# Designing a minibinder against a bifunctional RNase H/acid phosphatase

The target is a bifunctional RNase H/acid phosphatase from the Microgenomates group, or possibly one domain of it.

Target sequence: MSTLTIHTDGGSRGNPGPAACAAVFLNPDREVVYSTSRYLGHTTNNEAEYRGVILALETILADLNKYSEFSSLQFVLDSELVVFQLTGRYKIKNTNLQQLATTTHQLIRQINKPTSFTHVKRHLNTLPDELLNQELDRH

Starting binder: HFTKKERKAMADDTFEDFANRAKDADAEDIVTMFFSQLFFALEDLGITVNEDAIKEEYVEELKAIVKNFVKTGNSDGLKKLFDYIVDSV

Predicted complex (target, then binder):
């Protein structure tokens, strides 16, 4: 069994404000096998966090053969809200976040691999944070 | 070895992250998130507390502050309570 670990992050400068997200893919040896970032225009912090997860899922779905060796996905975020909304511990009343959560679950179903979400402290999620800030600095 | 300035900066960063995320959370979940982020901030400062005792002491005041935050979007009451607890331990 081989797990792909995906650290994601999203953020904005202002809330709402200029926003970006990023994803960093780690193999079981904790080597970076892929990373990506995306400018989001003006969004909220929480929308940007969700879009980081979606960016990673879209990347996997667009190239399933590249990731076929991994039997499961582990997402790592520093957003308690997003992790617990996606796992059902927190309610989702915001309509935009409901749509993003639905999209996330639809992509997970299409990929058809066991998928987990783990919440970590901010200092344990620095790689995607650095990428998203570099993306923001370019805009 | 955290200076007073560094201690405040670390707590402020944690609060700012919490406040931005809480804008889209349900009131009950904001209460849970407040304590979770408070205890993360204290842990990062090397401060050990009785978490249940802190929750018992502050949860009713926090619920009232959260009701106002949900209505107004103004996080000043949340920040005042967060800072008060951090400074008091």
């Amino acid at each position: 069994m081989s797990t792909l670990t995906i650290h994601t992050d999203g953020g904005s400068r202002g809330n709402p404000g200029p926003a970006a997200c990023a994803a960093v893919f780690l193999n079981p040896d904790r080597e970076v096998v892929y990373s990506t970032s995306r400018y989001l225009g003006h969004t909220t912090n929480n929308e940007a966090e969700y879009r980081g997860v979606i960016l990673a899922l879209e990347t996997i779905l667009a190239d399933l053969n590249k990731y076929s060796e991994f039997s499961s996905l582990q997402f790592v975020l520093d957003s308690e809200l997003v992790v617990f909304q996606l796992t059902g511990r927190y309610k989702i009343k915001n309509t935009n976040l409901q749509q993003l959560a639905t999209t996330t679950h639809q992509l997970i179903r299409q990929i058809n691999k066991p998928t987990s979400f783990t919440h970590v402290k901010r200092h344990l999620n620095t790689l995607p944070d650095e990428l998203l800030n570099q993306e923001l600095d370019r805009h | 070895h955290f200076t007073k300035k560094e201690r405040k900066a670390m707590a402020d960063d944690t609060f700012e992250d919490f406040a931005n995320r809480a804008k889209d959370a349900d009131a009950e979940d904001i209460v849970t998130m407040f304590f979770s982020q408070l205890f993360f901030a204290l842990e990062d400062l090397g401060i050990t507390v009785n978490e249940d005792a802190i929750k018992e002491e502050y949860v009713e005041e926090l619920k009232a502050i959260v009701k106002n935050f949900v209505k107004t979007g103004n996080s000043d009451g949340l920040k005042k309570l967060f800072d008060y607890i951090v400074d008091s331990v």

All the structures and binding outcomes here come from computational prediction, and none has been measured.

## Step 1: D24V+D26N

Problem: Is D24V+D26N predicted to weaken or strengthen binding?

Solution: It greatly weakens predicted binding. In the starting binder, D24 on helix 1 hydrogen-bonds to target N46 and N94, while D26 in the following loop forms salt bridges with target K91 and K93. The variant cannot be placed reliably on the target. Valine's side chain cannot hydrogen-bond and asparagine has no charge, so either mutation could be responsible.

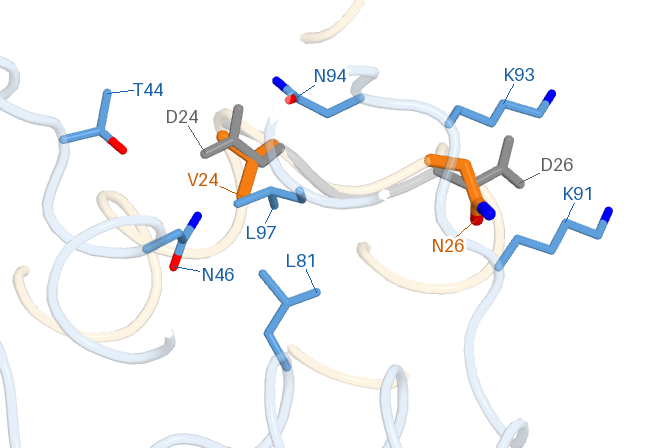
D24V+D26N overlaid on the earlier pose near target N46, K91, K93 and N94, with old side chains gray, new ones orange and target residues blue. Throughout, dashed lines are the polar contacts of just the one model drawn; the text follows the consensus of the predictions, so the two can differ.

## Step 2: D17Y+M33L

Problem: Is D17Y+M33L worth synthesizing if we want tighter binding?

Solution: No, it is predicted to bind far worse. Binder D17 on helix 1 pairs with target R122, and binder M33 on helix 2 rests against target L81 and Y90. No dependable complex emerges once both change. Tyrosine removes a complementary charge and branched leucine may fit less well than flexible methionine, but we cannot separate the effects.

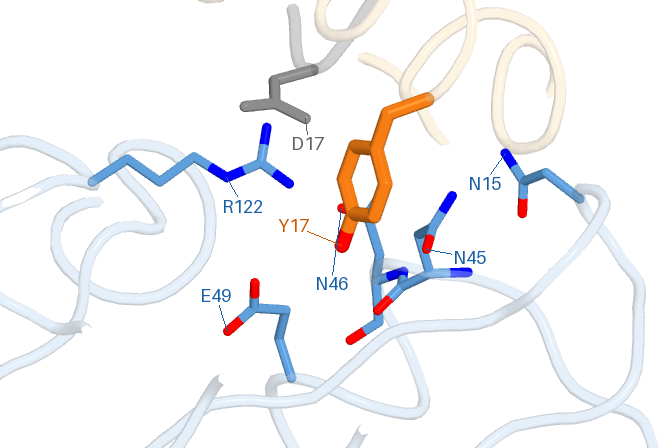
D17Y overlaid on the earlier pose, with target N15, E49 and R122.

## Step 3: R21W+D29Y

Problem: Does R21W+D29Y do anything to binding at all?

Solution: Yes, modelled binding falls sharply. Binder R21 on helix 1 forms salt bridges with target E49 and D78. Binder D29 on helix 2 lies against target Y90 and hydrogen-bonds to the backbone of target K91. Bulky aromatics plausibly disrupt these polar contacts, though the variant's placement is too uncertain to show how.

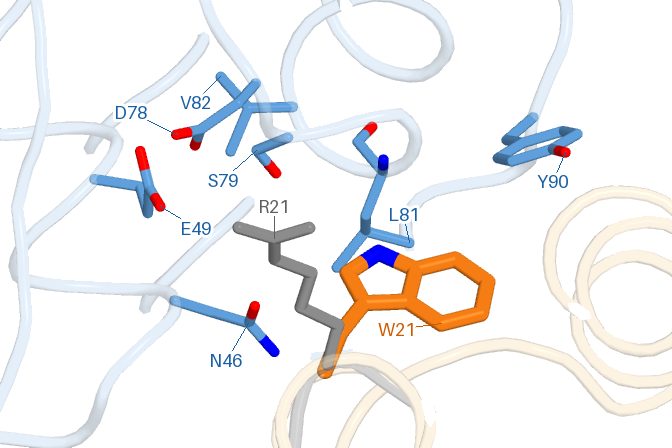
R21W overlaid on the earlier pose, with target N46, E49 and D78.

## Step 4: R21N+D29K

Problem: Should we expect R21N+D29K to weaken or strengthen binding?

Solution: Expect much weaker binding. Asparagine lacks the reach and charge that binder R21 offers target E49 and D78, while lysine puts a positive charge where binder D29 meets target K91. Both are possible causes, and there is no trustworthy bound structure to check them against.

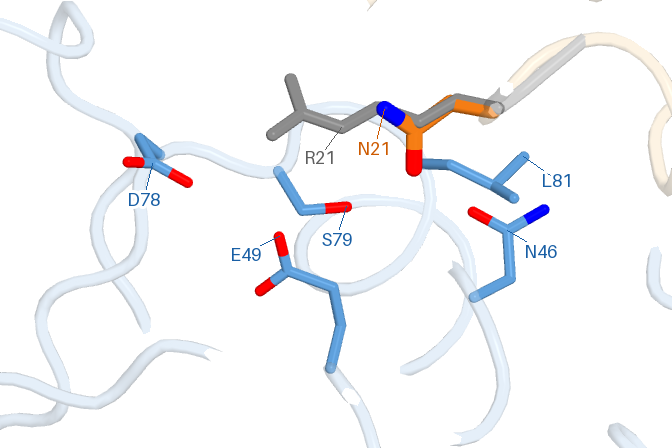
R21N overlaid on the earlier pose, with target E49, D78 and S79.

## Step 5: F40Y

Problem: If tighter binding is the goal, is F40Y worth making?

Solution: Probably not, as predicted binding looks unchanged. Binder F40 on helix 2 leans against target H119 and K121. Tyrosine keeps both contacts and adds a hydrogen bond to that histidine, which may only repay the cost of taking its hydroxyl out of water. We keep the starting design.

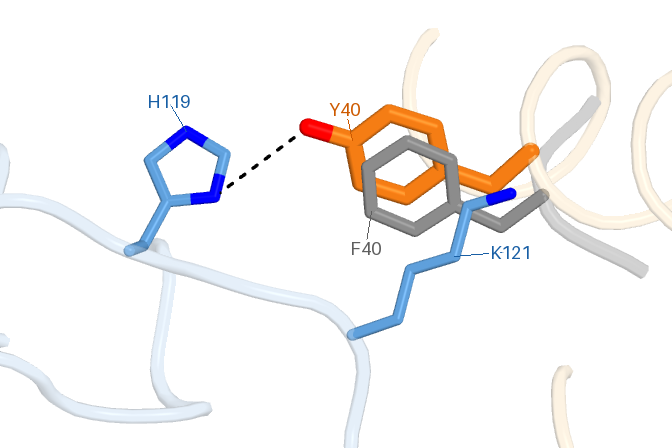
F40Y beside target H119 and K121.

## Step 6: D29E+F40L

Problem: Does D29E+F40L have any effect on binding?

Solution: Yes, computed binding becomes far weaker. Glutamate keeps the charge of binder D29, but its extra carbon may spoil the hydrogen bond to the target K91 backbone. Leucine removes the ring beside target H119 and K121. The variant has no reliable placement, and we cannot assign the loss to either mutation alone.

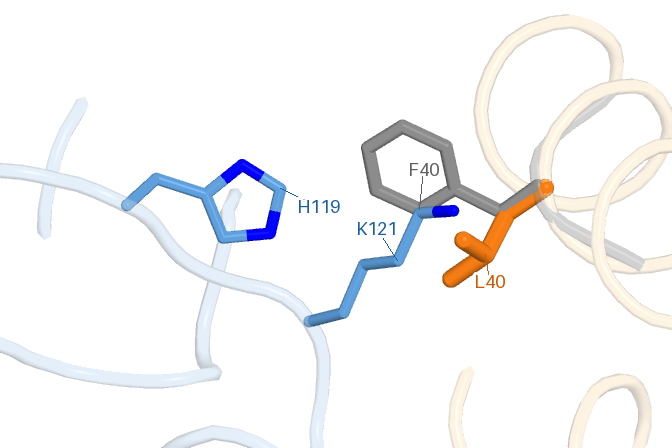
F40L overlaid on the earlier pose, with target H119 and K121.

## Step 7: K23V

Problem: Does K23V weaken or strengthen predicted binding?

Solution: It strengthens predicted binding, and this variant becomes the best design so far. Binder position 23 on helix 1 only grazes target N15, as either lysine or valine, so direct contacts do not explain the gain.

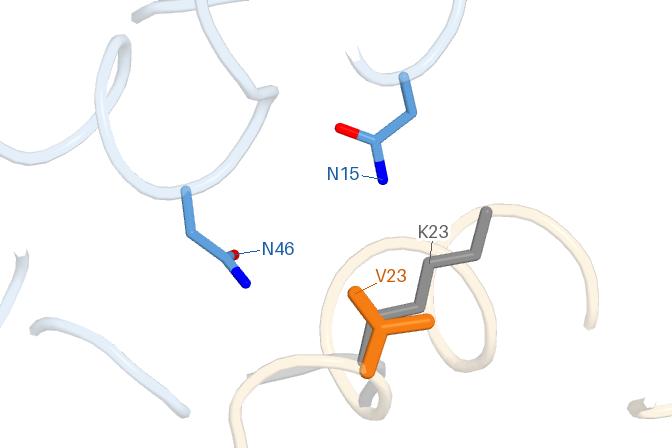
K23V near target N15 and N46.

## Step 8: D24E+A25G

Problem: With K23V in place, is D24E+A25G worth synthesizing?

Solution: No, we expect it to bind far worse. Binder E24 still contacts target N46 and L97 but loses aspartate's hydrogen bond to target N94, and binder R21 stops packing against target N46. Binder loop position 25 hardly reaches target L81 in either form. The longer acid may fit poorly, or glycine may loosen the turn after helix 1.

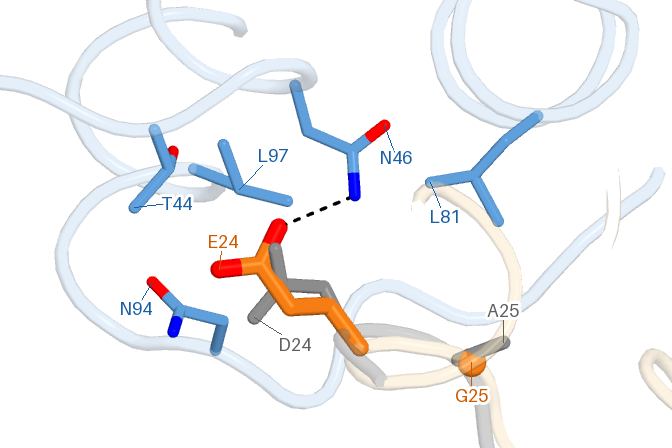
D24E+A25G with target N46, L81, N94 and L97.

## Step 9: F40D

Problem: Does F40D change binding at all?

Solution: Not really, the prediction is neutral, and binder F40 stays. Aspartate gives up contact with target H119 but still touches target K121. Taken with F40Y, this suggests that the aromatic ring is dispensable.

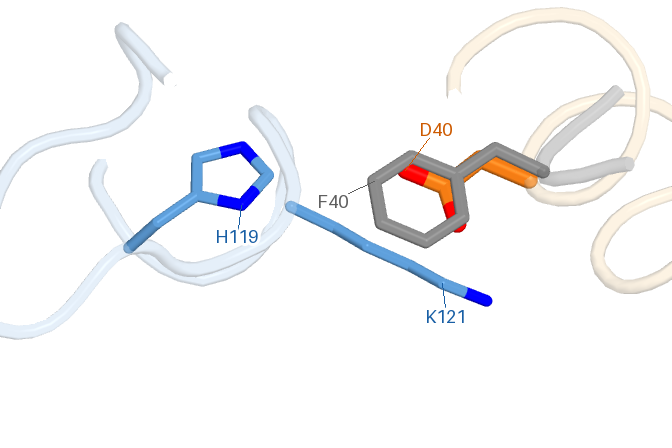
F40D beside target H119 and K121.

## Step 10: R21H

Problem: Is modelled binding weaker or stronger with R21H?

Solution: It is predicted to be weaker. Histidine retains the packing and backbone hydrogen bond with target N46. It loses the salt bridges to target E49 and D78, the hydrogen bond to the latter's backbone, and contact with target S79 and L81. Binder D17 gains packing against target R122, but that does not compensate. This acidic patch appears to need arginine's length and charge.

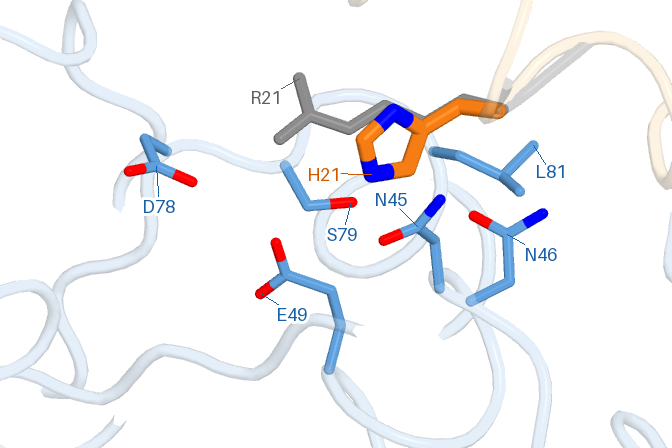
R21H among target N46, E49, D78, S79 and L81.

## Step 11: D13Q+S36T

Problem: Would you synthesize D13Q+S36T in search of tighter binding?

Solution: Yes, it is likely worth it: predicted binding improves, and both mutations join K23V in the best design so far. On binder helix 1, Q13 settles against target R122, which aspartate scarcely reaches. On binder helix 2, T36 keeps serine's hydrogen bond to target E80 and adds packing, plausibly through its extra methyl group. Binder M33 now touches that glutamate too. Either mutation, or both, could supply the gain.

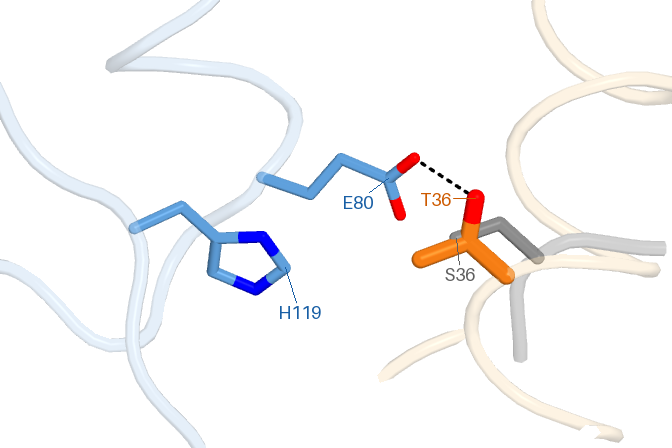
S36T with target E80 and H119.

## Step 12: V23Q

Problem: Does V23Q make any difference to binding?

Solution: Not really, computed binding holds level, so valine stays. Glutamine also just brushes target N15. Binder N20 loses its backbone hydrogen bond to that residue, and binder R21 its packing against target N46, at no evident cost. Perhaps the gain from K23V owes more to removing lysine than to adding valine.

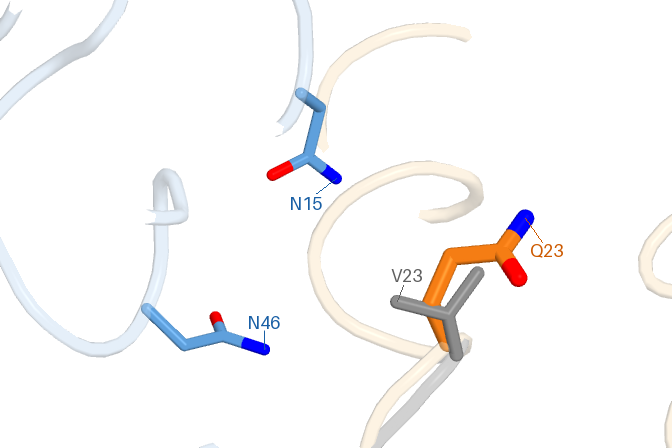
V23Q near target N15 and N46.

## Step 13: K63R

Problem: Is K63R expected to weaken or strengthen binding?

Solution: Neither, predicted binding is steady, and we keep lysine. Binder position 63 on helix 3 makes no lasting target contact with either side chain. The salt bridge from binder E28 to target K91 disappears, suggesting that it is not essential by itself.

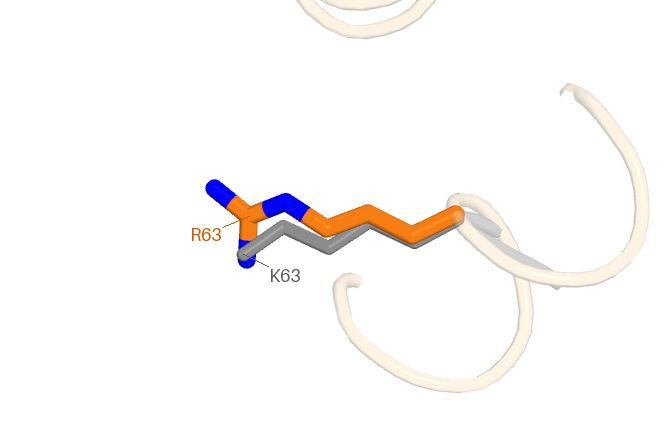
K63R, with no target residue near enough to draw.

## Step 14: D17R+D29Q

Problem: Is D17R+D29Q worth making if we want a tighter binder?

Solution: No, it is predicted to bind worse. Binder R17 gains salt bridges to target D9 and D78, but faces a like charge in target R122, aspartate's former partner. Binder Q29 still touches target Y90 but loses the hydrogen bond to the target K91 backbone. Elsewhere in the binder, Q13, R21 and D26 lose some packing while D24 gains some. Repulsion and the missing hydrogen bond may together outweigh the new contacts.

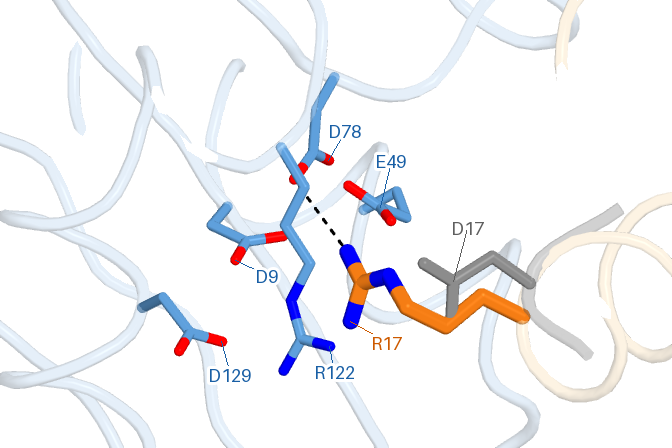
D17R among target D9, D78 and R122.

## Step 15: D17R+V23Q

Problem: Does D17R+V23Q do anything to binding?

Solution: Yes, it weakens predicted binding. Binder R17 again replaces attraction to target R122 with a like charge, now without new salt bridges. Binder Q23 hydrogen-bonds to target N15, while binder Q13, N20 and R21 lose contacts. Since V23Q alone is neutral, D17R is the likelier cause, probably through repulsion.

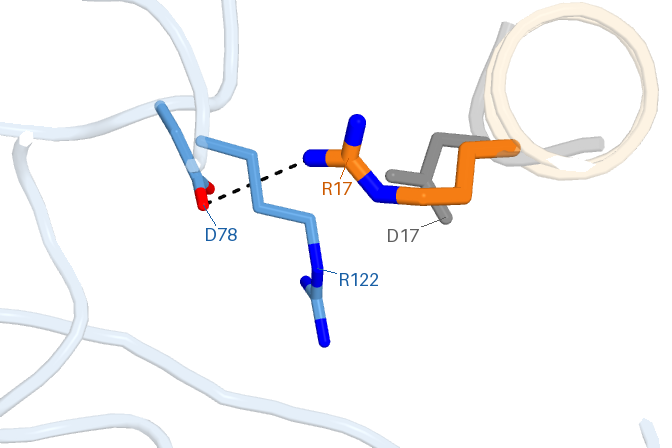
D17R with target D78 and R122.

## Step 16: D29M

Problem: Does D29M weaken or strengthen computed binding?

Solution: Computed binding weakens greatly. Methionine packs more widely, reaching target E80 and F84 as well as Y90, but gives up the hydrogen bond to the target K91 backbone. Binder D26 and E28 also lose their salt bridges to that lysine. The short aspartate seems to organize a polar network that extra packing cannot replace.

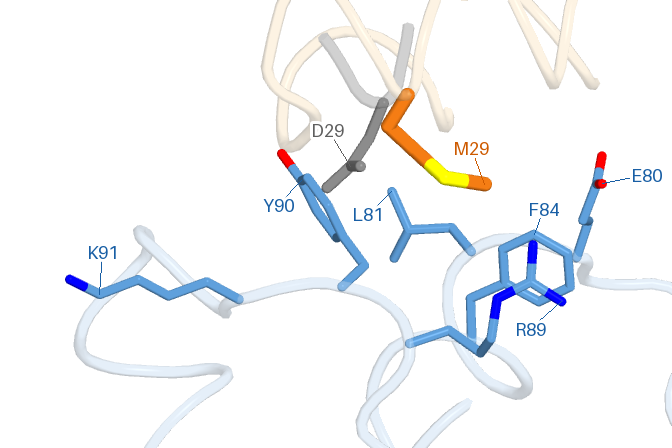
D29M among target E80, F84, Y90 and K91.

## What this target wants from a binder

The best design overall carries D13Q+K23V+S36T. It is predicted to bind far better than the start, with a confidently modelled interface.

Final binder: HFTKKERKAMADQTFEDFANRAVDADAEDIVTMFFTQLFFALEDLGITVNEDAIKEEYVEELKAIVKNFVKTGNSDGLKKLFDYIVDSV

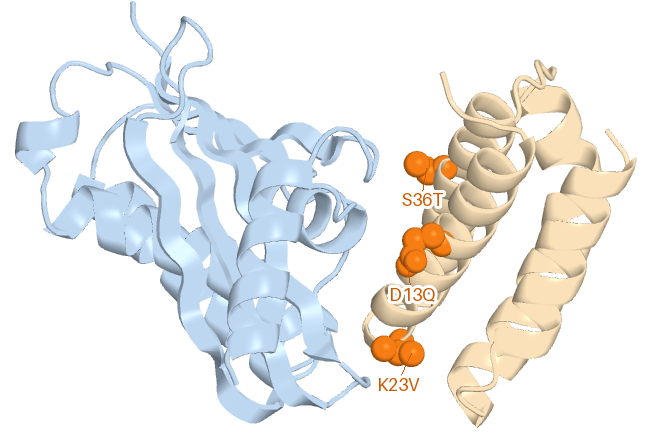
The whole final complex, with the target pale blue, the binder pale orange and the side chains changed by D13Q+K23V+S36T as orange spheres.

The predictions favor a largely polar interface with well-matched charges and side-chain lengths. The clearest cases are binder R21, a long cation reaching target E49 and D78, and binder D29, a short acid meeting the target K91 backbone. Paired mutations also support keeping binder D17 opposite target R122, binder D24 beside target N46 and N94, and binder D26 near target K91 and K93.

Around these, the favored design sets binder M33 against target E80, L81 and Y90. It also carries binder Q13 and T36, neutral polar residues tested only together, which pack against target R122 and E80 respectively. Binder position 23 accepts valine or glutamine, with valine preferred to lysine, and binder position 40 tolerates phenylalanine, tyrosine or aspartate.

The predictions argue against placing a positive charge beside target R122, shortening binder R21, disturbing binder D24 and A25 together, or trading the hydrogen bond of binder D29 for hydrophobic bulk.